Side-chain replacements in a minibinder against ribosomal protein uS8c

The target was small ribosomal subunit protein uS8c from Mesangiospermae.

Target sequence: MGRRILNDALRTMVNADRRGKATALLQPISGVMVSFLNIMKHRGYIKNFEVIDPHRVGKINVELHGRIKDCKALTYRQDLRAKEIEQYRIRMLPTRQWGYVVVTTPNGVLDHEEAIRQNVGGQVLGYFH

Starting binder: DLRRLLRRILARIFRYGRDILDELFDDDDDDDEFQRYFNFVFRYWFRRLGRRYGLSDDEYSDLQERGWRFFRRNKDADDEDEFLRRFDQ

Modelled complex:
Amino acid sequence: MGRRILNDALRTMVNADRRGKATALLQPISGVMVSFLNIMKHRGYIKNFEVIDPHRVGKINVELHGRIKDCKALTYRQDLRAKEIEQYRIRMLPTRQWGYVVVTTPNGVLDHEEAIRQNVGGQVLGYFH
Amino acid sequence: DLRRLLRRILARIFRYGRDILDELFDDDDDDDEFQRYFNFVFRYWFRRLGRRYGLSDDEYSDLQERGWRFFRRNKDADDEDEFLRRFDQ
Repeated sequence: MGRRILNDALRTMVNADRRGKATALLQPISGVMVSFLNIMKHRGYIKNFEVIDPHRVGKINVELHGRIKDCKALTYRQDLRAKEIEQYRIRMLPTRQWGYVVVTTPNGVLDHEEAIRQNVGGQVLGYFH
Repeated sequence: DLRRLLRRILARIFRYGRDILDELFDDDDDDDEFQRYFNFVFRYWFRRLGRRYGLSDDEYSDLQERGWRFFRRNKDADDEDEFLRRFDQ
């Protein structure tokens, strides 16, 4: 259920960005969602995000700037060893020059570049480009 | 001692992964997949923290299963301090 909730939230964000909206409101809030968004912010695909009222239902307001072509979470489990990450990225992303695979690892939620650098594998959460 | 090692491994798993693991494996239809991923994470930390222990395969499997049982029952702790207090009892 968490993977579908994440994927639905990411779809909401991408749809808003494609329509040229300045913001998207995501709910329900989750730790996985925050971790995914942190990576997207670090890589410059969203402007910023803010958690609103975490003591109630909790929401995330994402500031957009039209840089997301696509963003998806997997709804199935895909294990990925550290040495397999580069080949997986090549197969899943449309180009070698940009785009990121997001992986949950023993050392946290990382994009594929950081997971390779740390030599750690895990399970694929999704990707964005 | 092995209990102290287990404590250290479980602390790392709780600190870095409790919220994410709980969310990704929250469904009752994936308990086997939860244990499989927990075992992967457990081995990762065992290799880093337990390098000097020469455990047999059976001894390792027992330690890992003890860790899994404790984690599954106590992942609902409010924070790492409470999680570890439960372990120490």

All structures and binding effects described here were computed, not measured.

The first mutant, E33D, ranked lower than the starting design, which remained the current lead. In the binder's second helix, E33 had rested against target R77. The shorter aspartate kept that contact and added a salt bridge to the arginine, so the contacts alone did not explain the drop.

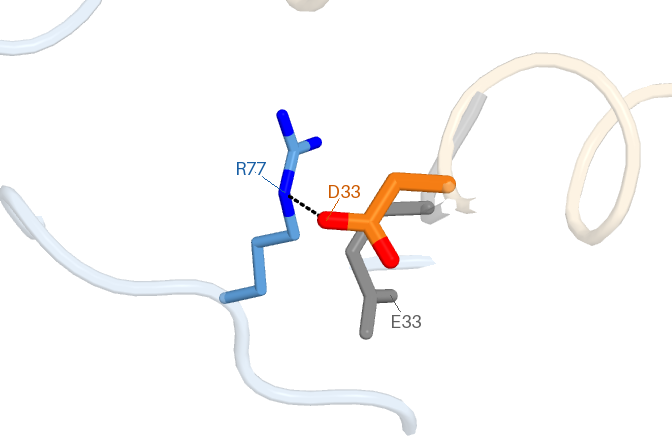
E33D beside target R77, with the old side chain in gray, the new one in orange and the target in blue. Only one of the repeated predictions is pictured each time, with dashes for its possible hydrogen bonds; some don't hold up in repeat predictions, and the text doesn't count them.

With E23L+Y44I, computed binding went down sharply. Binder E23, in the first helix, had hydrogen-bonded to target S30 and the backbone of G31 and V32, while binder Y44, in the second, lay against target P106 and V120. The mutant could not be placed reliably. Leucine cannot make those side-chain hydrogen bonds and isoleucine lacks tyrosine's reach, so either loss could have mattered.

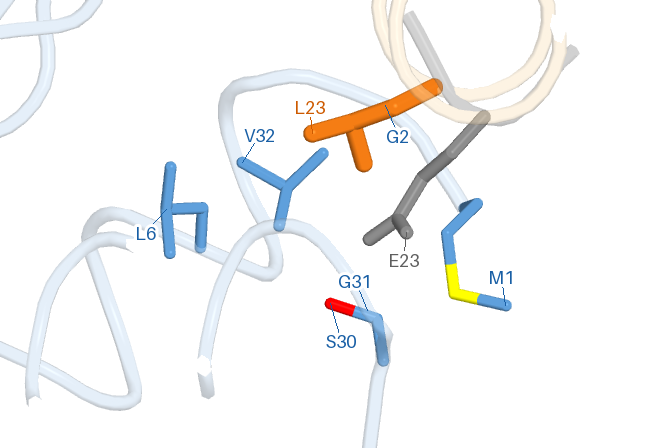
E23L with target S30, G31 and V32.

D32A+V41S was a much poorer predicted binder than the current lead. Both positions lay in the binder's second helix, where D32 had no steady partner and V41 touched target P106. The replacements removed a charge and made a small hydrophobic side chain polar, but no dependable pose emerged to show what went wrong.

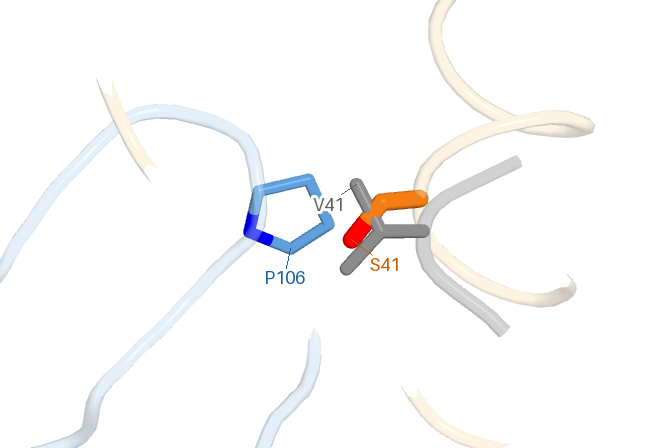
V41S next to target P106.

D27I on its own ranked far lower. This aspartate, in the loop between the binder's first two helices, had only grazed target M1, too little contact to explain the result, and the mutant's placement was uncertain. A branched hydrophobic residue may have disturbed the shape of this very acidic loop.

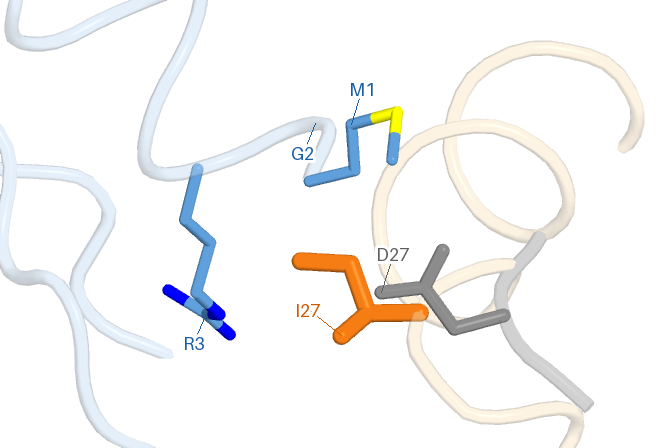
D27I near target M1, G2 and R3.

For E23P+Y37F+F40L, the modelled interaction got much weaker, with no trustworthy pose. Proline removed the binder's E23 carboxylate and could have distorted the first helix. In the second helix, phenylalanine lacked the hydroxyl with which Y37 had bonded to the backbone of target T104, and leucine replaced the F40 ring that had covered target P106, G121 and G122. These effects could not be separated.

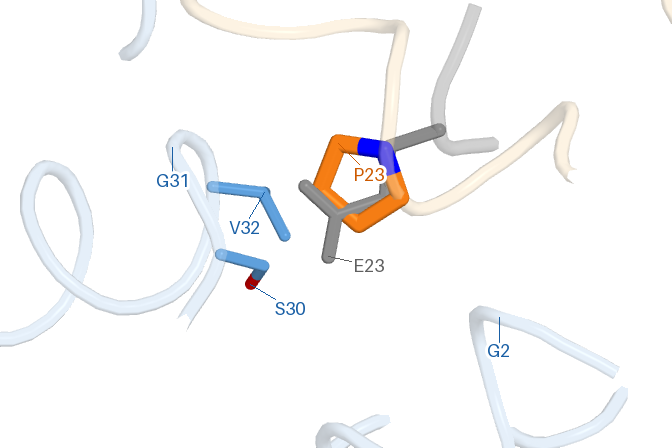
E23P with target G2, S30, G31 and V32.

F40L+Y44I also ranked far below the current lead. The two binder rings, a helical turn apart, had shared target P106 and extended over V120, G121 and G122. The aliphatic pair gave no settled binding mode, suggesting that hydrophobicity alone was insufficient. Proline and the exposed backbone of glycines often pair well with flat aromatic faces.

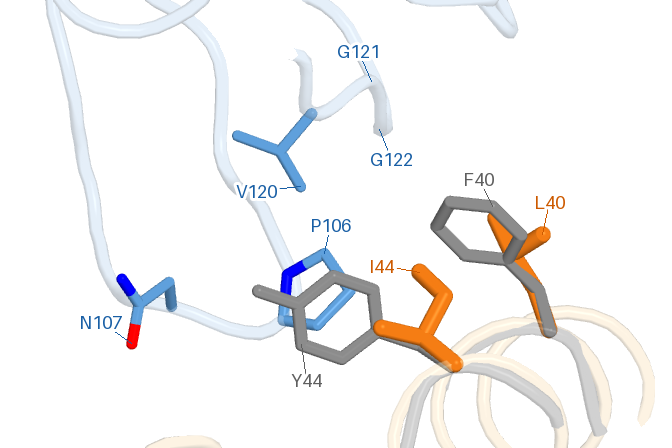
F40L+Y44I laid onto the earlier design's pose, with target P106, N107, V120, G121 and G122.

E23S+L24M+V41I sent computed binding steeply down. Binder L24, in the first helix, had nestled among target R3, V32, T104 and L125, with its backbone bonded to R77. Methionine there was more flexible, serine at binder position 23 had less reach than glutamate, and isoleucine added bulk where binder V41 had met target P106. Without a reliable structure, each remained a possible cause.

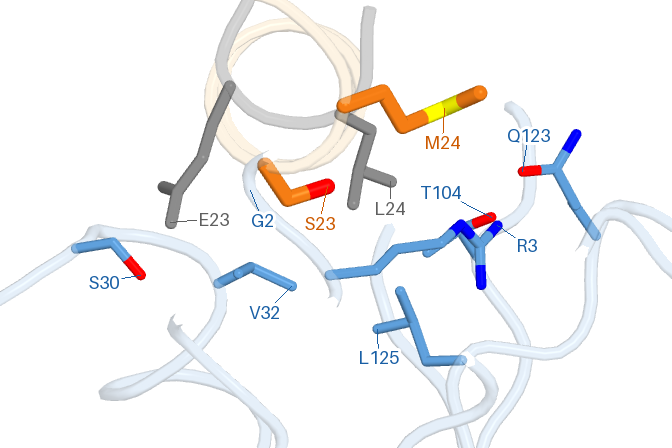
L24M and E23S among target R3, S30, V32, T104 and L125.

The mutant Y16W+E23A+F25Q was a far poorer predicted binder, and its position on the target was unresolved. Binder Y16, in the first helix, had only brushed target P106, while loop residue F25 had leaned on target R77. The replacements enlarged one ring, removed another that could shelter an arginine, and deleted the E23 hydrogen-bonding group, so no single one could be blamed.

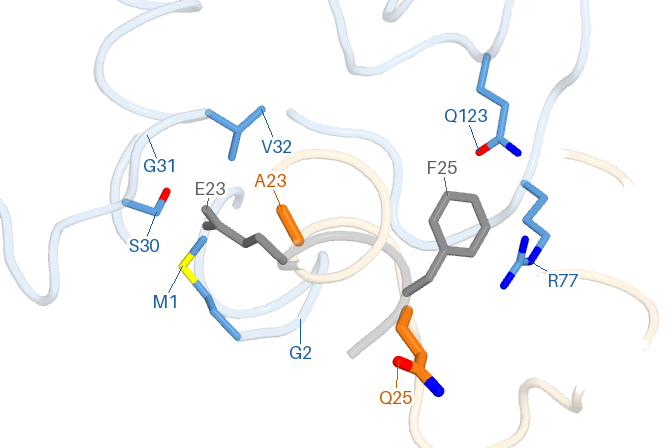
E23A and F25Q with target S30, G31, V32 and R77.

Y37L alone made the modelled interaction much weaker. The binder's tyrosine had done two jobs, packing against target G122 and Q123 and hydrogen-bonding to the backbone of T104. Leucine offered neither the ring nor the hydroxyl, and no convincing pose was found. This isolated Y37 as important, without showing which feature mattered more.

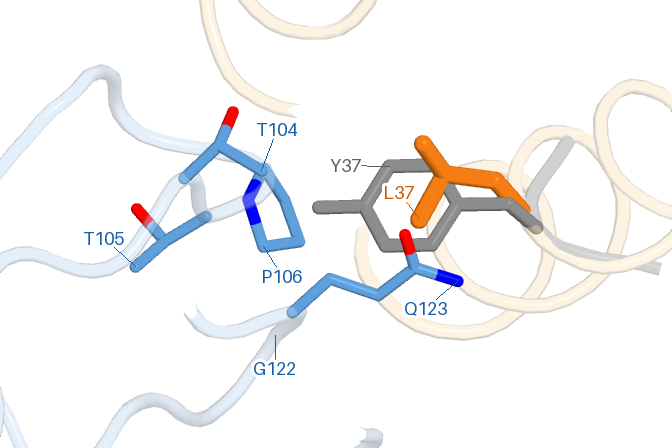
Y37L laid onto the earlier design's pose, with target T104, G122 and Q123.

I20H+E23D+D27N ranked far lower and yielded no clear arrangement of the complex. Binder I20, in the first helix, had sat against target V32 and V109, hydrophobic neighbours that probably suited polar histidine poorly. Aspartate kept the charge of binder E23 but shortened its reach, and asparagine neutralised loop residue D27. Any of these could have contributed.

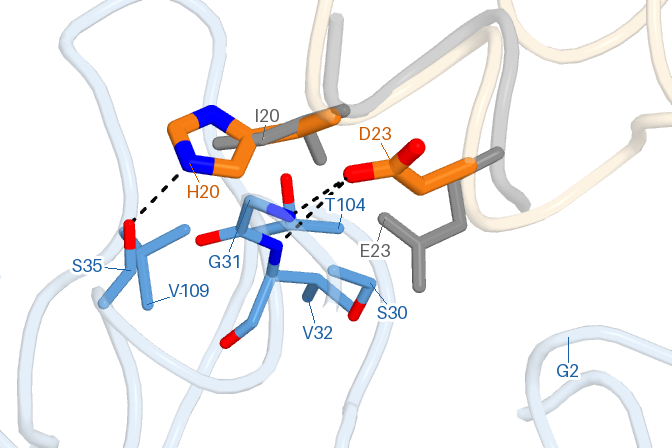
E23D and I20H with target S30, G31, V32, T104 and V109.

With F34M+V41S, computed binding went up, and this mutant became the current lead. Position 34 in the binder's second helix had no steady target contact before or after, and S41 touched target P106 as valine had. Elsewhere, binder R36 gained a salt bridge to target D79, binder Y37 gained a hydrogen bond to target T104 while leaving G122, and binder I20 traded target V32 for T104. The helices may have settled differently against the target. V41S had also appeared in a much poorer mutant, so its effect could have depended on its partner, and neither replacement earned the credit alone.

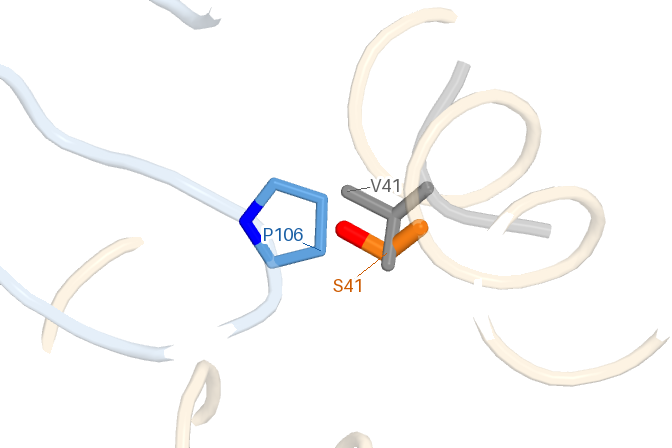
V41S beside target P106.

On that background, Y16Q+S41M+Y44V was a much poorer predicted binder. In the current lead, binder Y16 and Y44 both met target N107, with Y44 also covering P106 and V120. The mutant lost both rings and put a long side chain where the small binder S41 had adjoined target P106. Lost packing and crowding were both plausible, but the pose was too uncertain to decide.

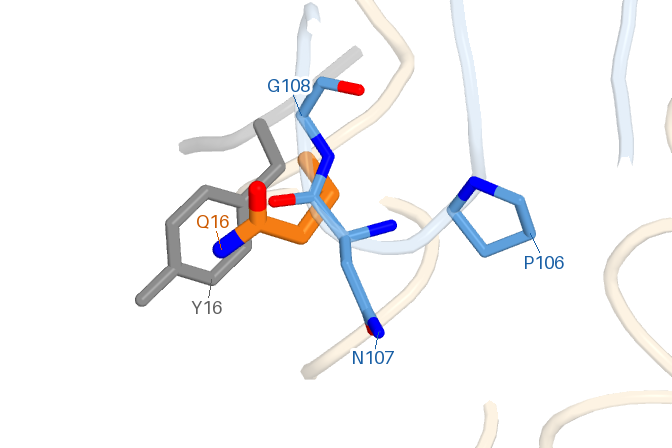
Y16Q near target P106, N107 and G108.

D30Y+F40L weakened the modelled interaction greatly, leaving no dependable pose. Binder loop residue D30 had formed a salt bridge with target R77 in the starting design but had no steady contact in the current lead. Binder F40 still covered target P106, G121 and G122. Every mutant containing F40L had fared badly, which pointed toward a need for the ring, although that replacement was never tested alone.

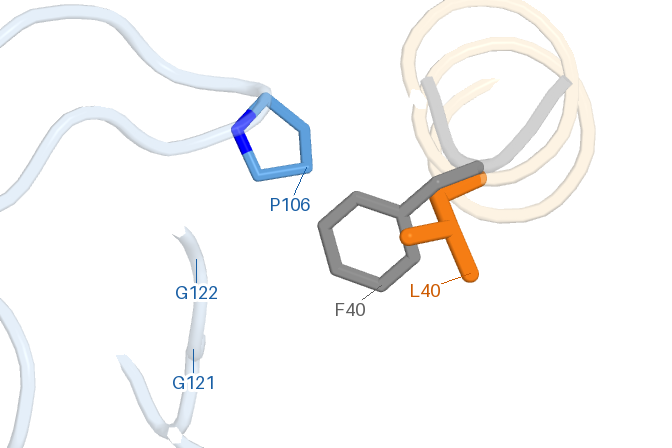
F40L with target P106, G121 and G122.

After D19I+E33D, computed binding fell a long way. Binder D19, in the first helix, had rested on target G31, while binder E33 by then only skimmed target R77. The mutant could not be positioned with confidence. E33D had already ranked lower alone, and a hydrophobic residue at position 19 may have added to the cost.

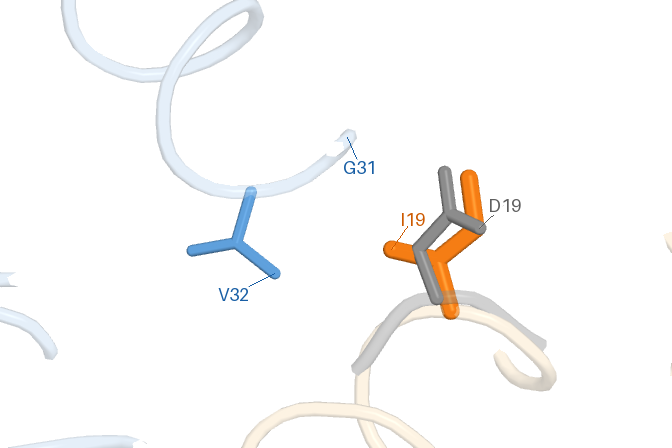
D19I next to target G31 and V32.

I20A ranked higher and was carried forward as the current lead. The binder's isoleucine had packed against target T104 and V109, whereas alanine made only glancing contact with V32 and T104. Binder Y37 also lost a hydrogen bond to target T104, though it still bonded to the backbone there. The contacts did not explain the gain; alanine's strong helical preference was one possibility.

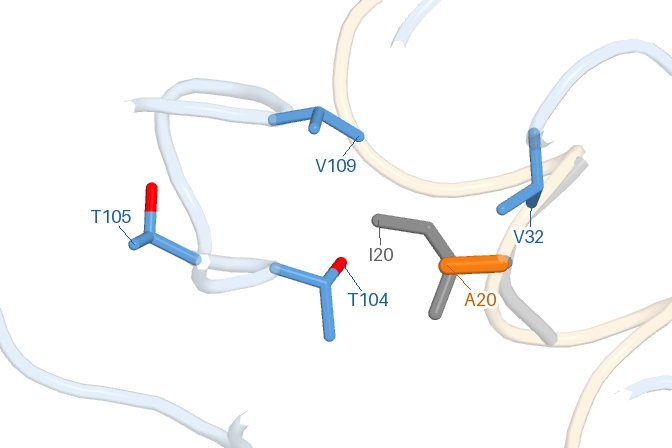
I20A among target V32, T104, T105 and V109.

The modelled interaction of Y37N+Y44V was far weaker than that of the current lead. Binder Y37 had been bonding to the backbone of target T104 and T105 and packing against T104 and Q123, while binder Y44 spanned target P106, N107 and V120. No reliable complex emerged. Asparagine, though polar, was probably too short to stand in for tyrosine, and valine offered much less surface.

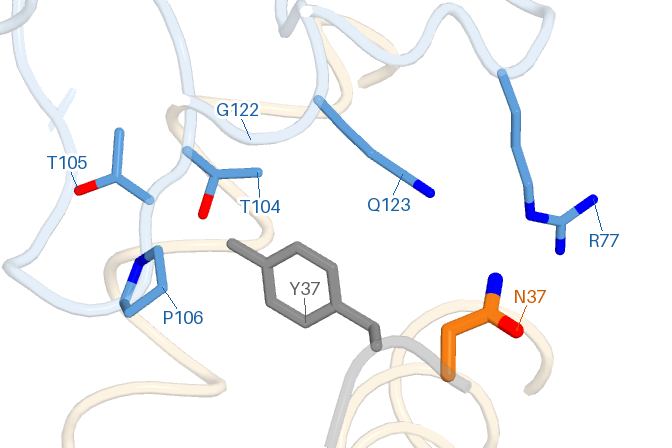
Y37N laid onto the earlier design's pose, with target T104, T105 and Q123.

A20I+D32A+G67A was a better predicted binder and became the current lead. The restored binder I20 lay against target T104, G108 and V109, binder L24 gained contact with target V32, and binder Y37 recovered its extra hydrogen bond to target T104. Binder positions 32 and 67, in the second and third helices, had no steady target contact before or after. Since A20I merely undid the previous accepted replacement, the advance over the F34M+V41S design lay with the two new alanines taken together, perhaps through steadier helices.

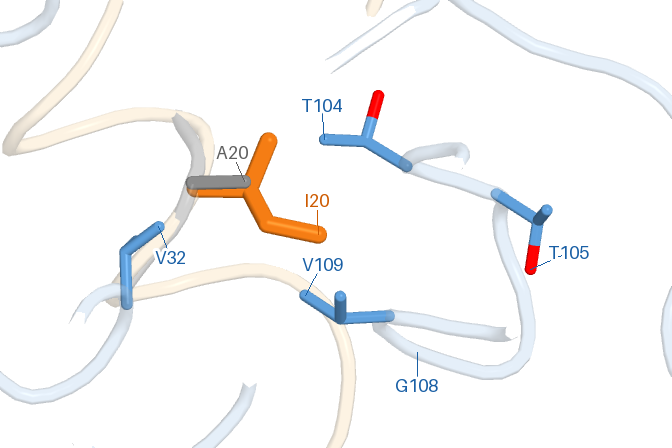
A20I with target V32, T104, G108 and V109.

The best design overall was therefore D32A+F34M+V41S+G67A, which ranked far higher than the start and had a confidently predicted interface.

Final binder: DLRRLLRRILARIFRYGRDILDELFDDDDDDAEMQRYFNFSFRYWFRRLGRRYGLSDDEYSDLQERAWRFFRRNKDADDEDEFLRRFDQ

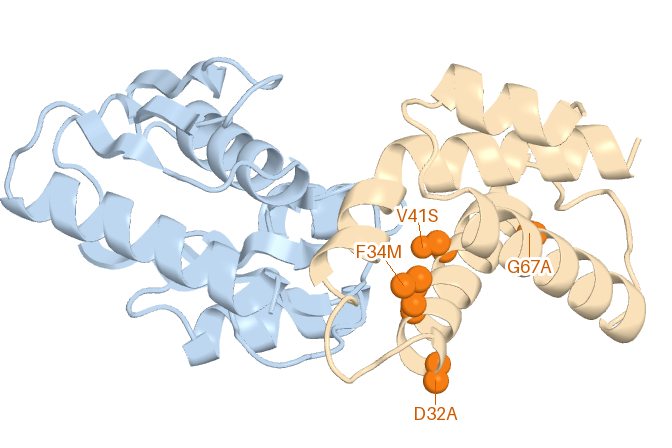
The whole final complex, with the target in pale blue, the binder in pale orange and side chains that differ from the start as orange spheres.

The predictions favored an aromatic face on the binder's second helix. The clearest case was tyrosine at 37, reaching the backbone of target T104 and T105. Binder F40 and Y44 covered the target patch of P106, N107 and V120 to G122, and every mutant that made either aliphatic ranked far lower, always in combination with other replacements. Between them, a small residue at 41 sufficed.

On the binder's first helix, the predictions favored keeping glutamate at 23 for target S30 to V32, leucine at 24 for the hollow around target V32 and L125, and a nonpolar residue at 20, where both isoleucine and alanine served. In the final model, binder F25 and D29 engaged target R77, and binder R36 paired with target D79. The changes to avoid were removing the interface rings, shortening E33 and putting isoleucine into the acidic loop at 27, along with replacing E23, though that was only tried in combinations. The best predicted binder kept its main contact residues and differed from the start mostly at helical positions with no steady target contact.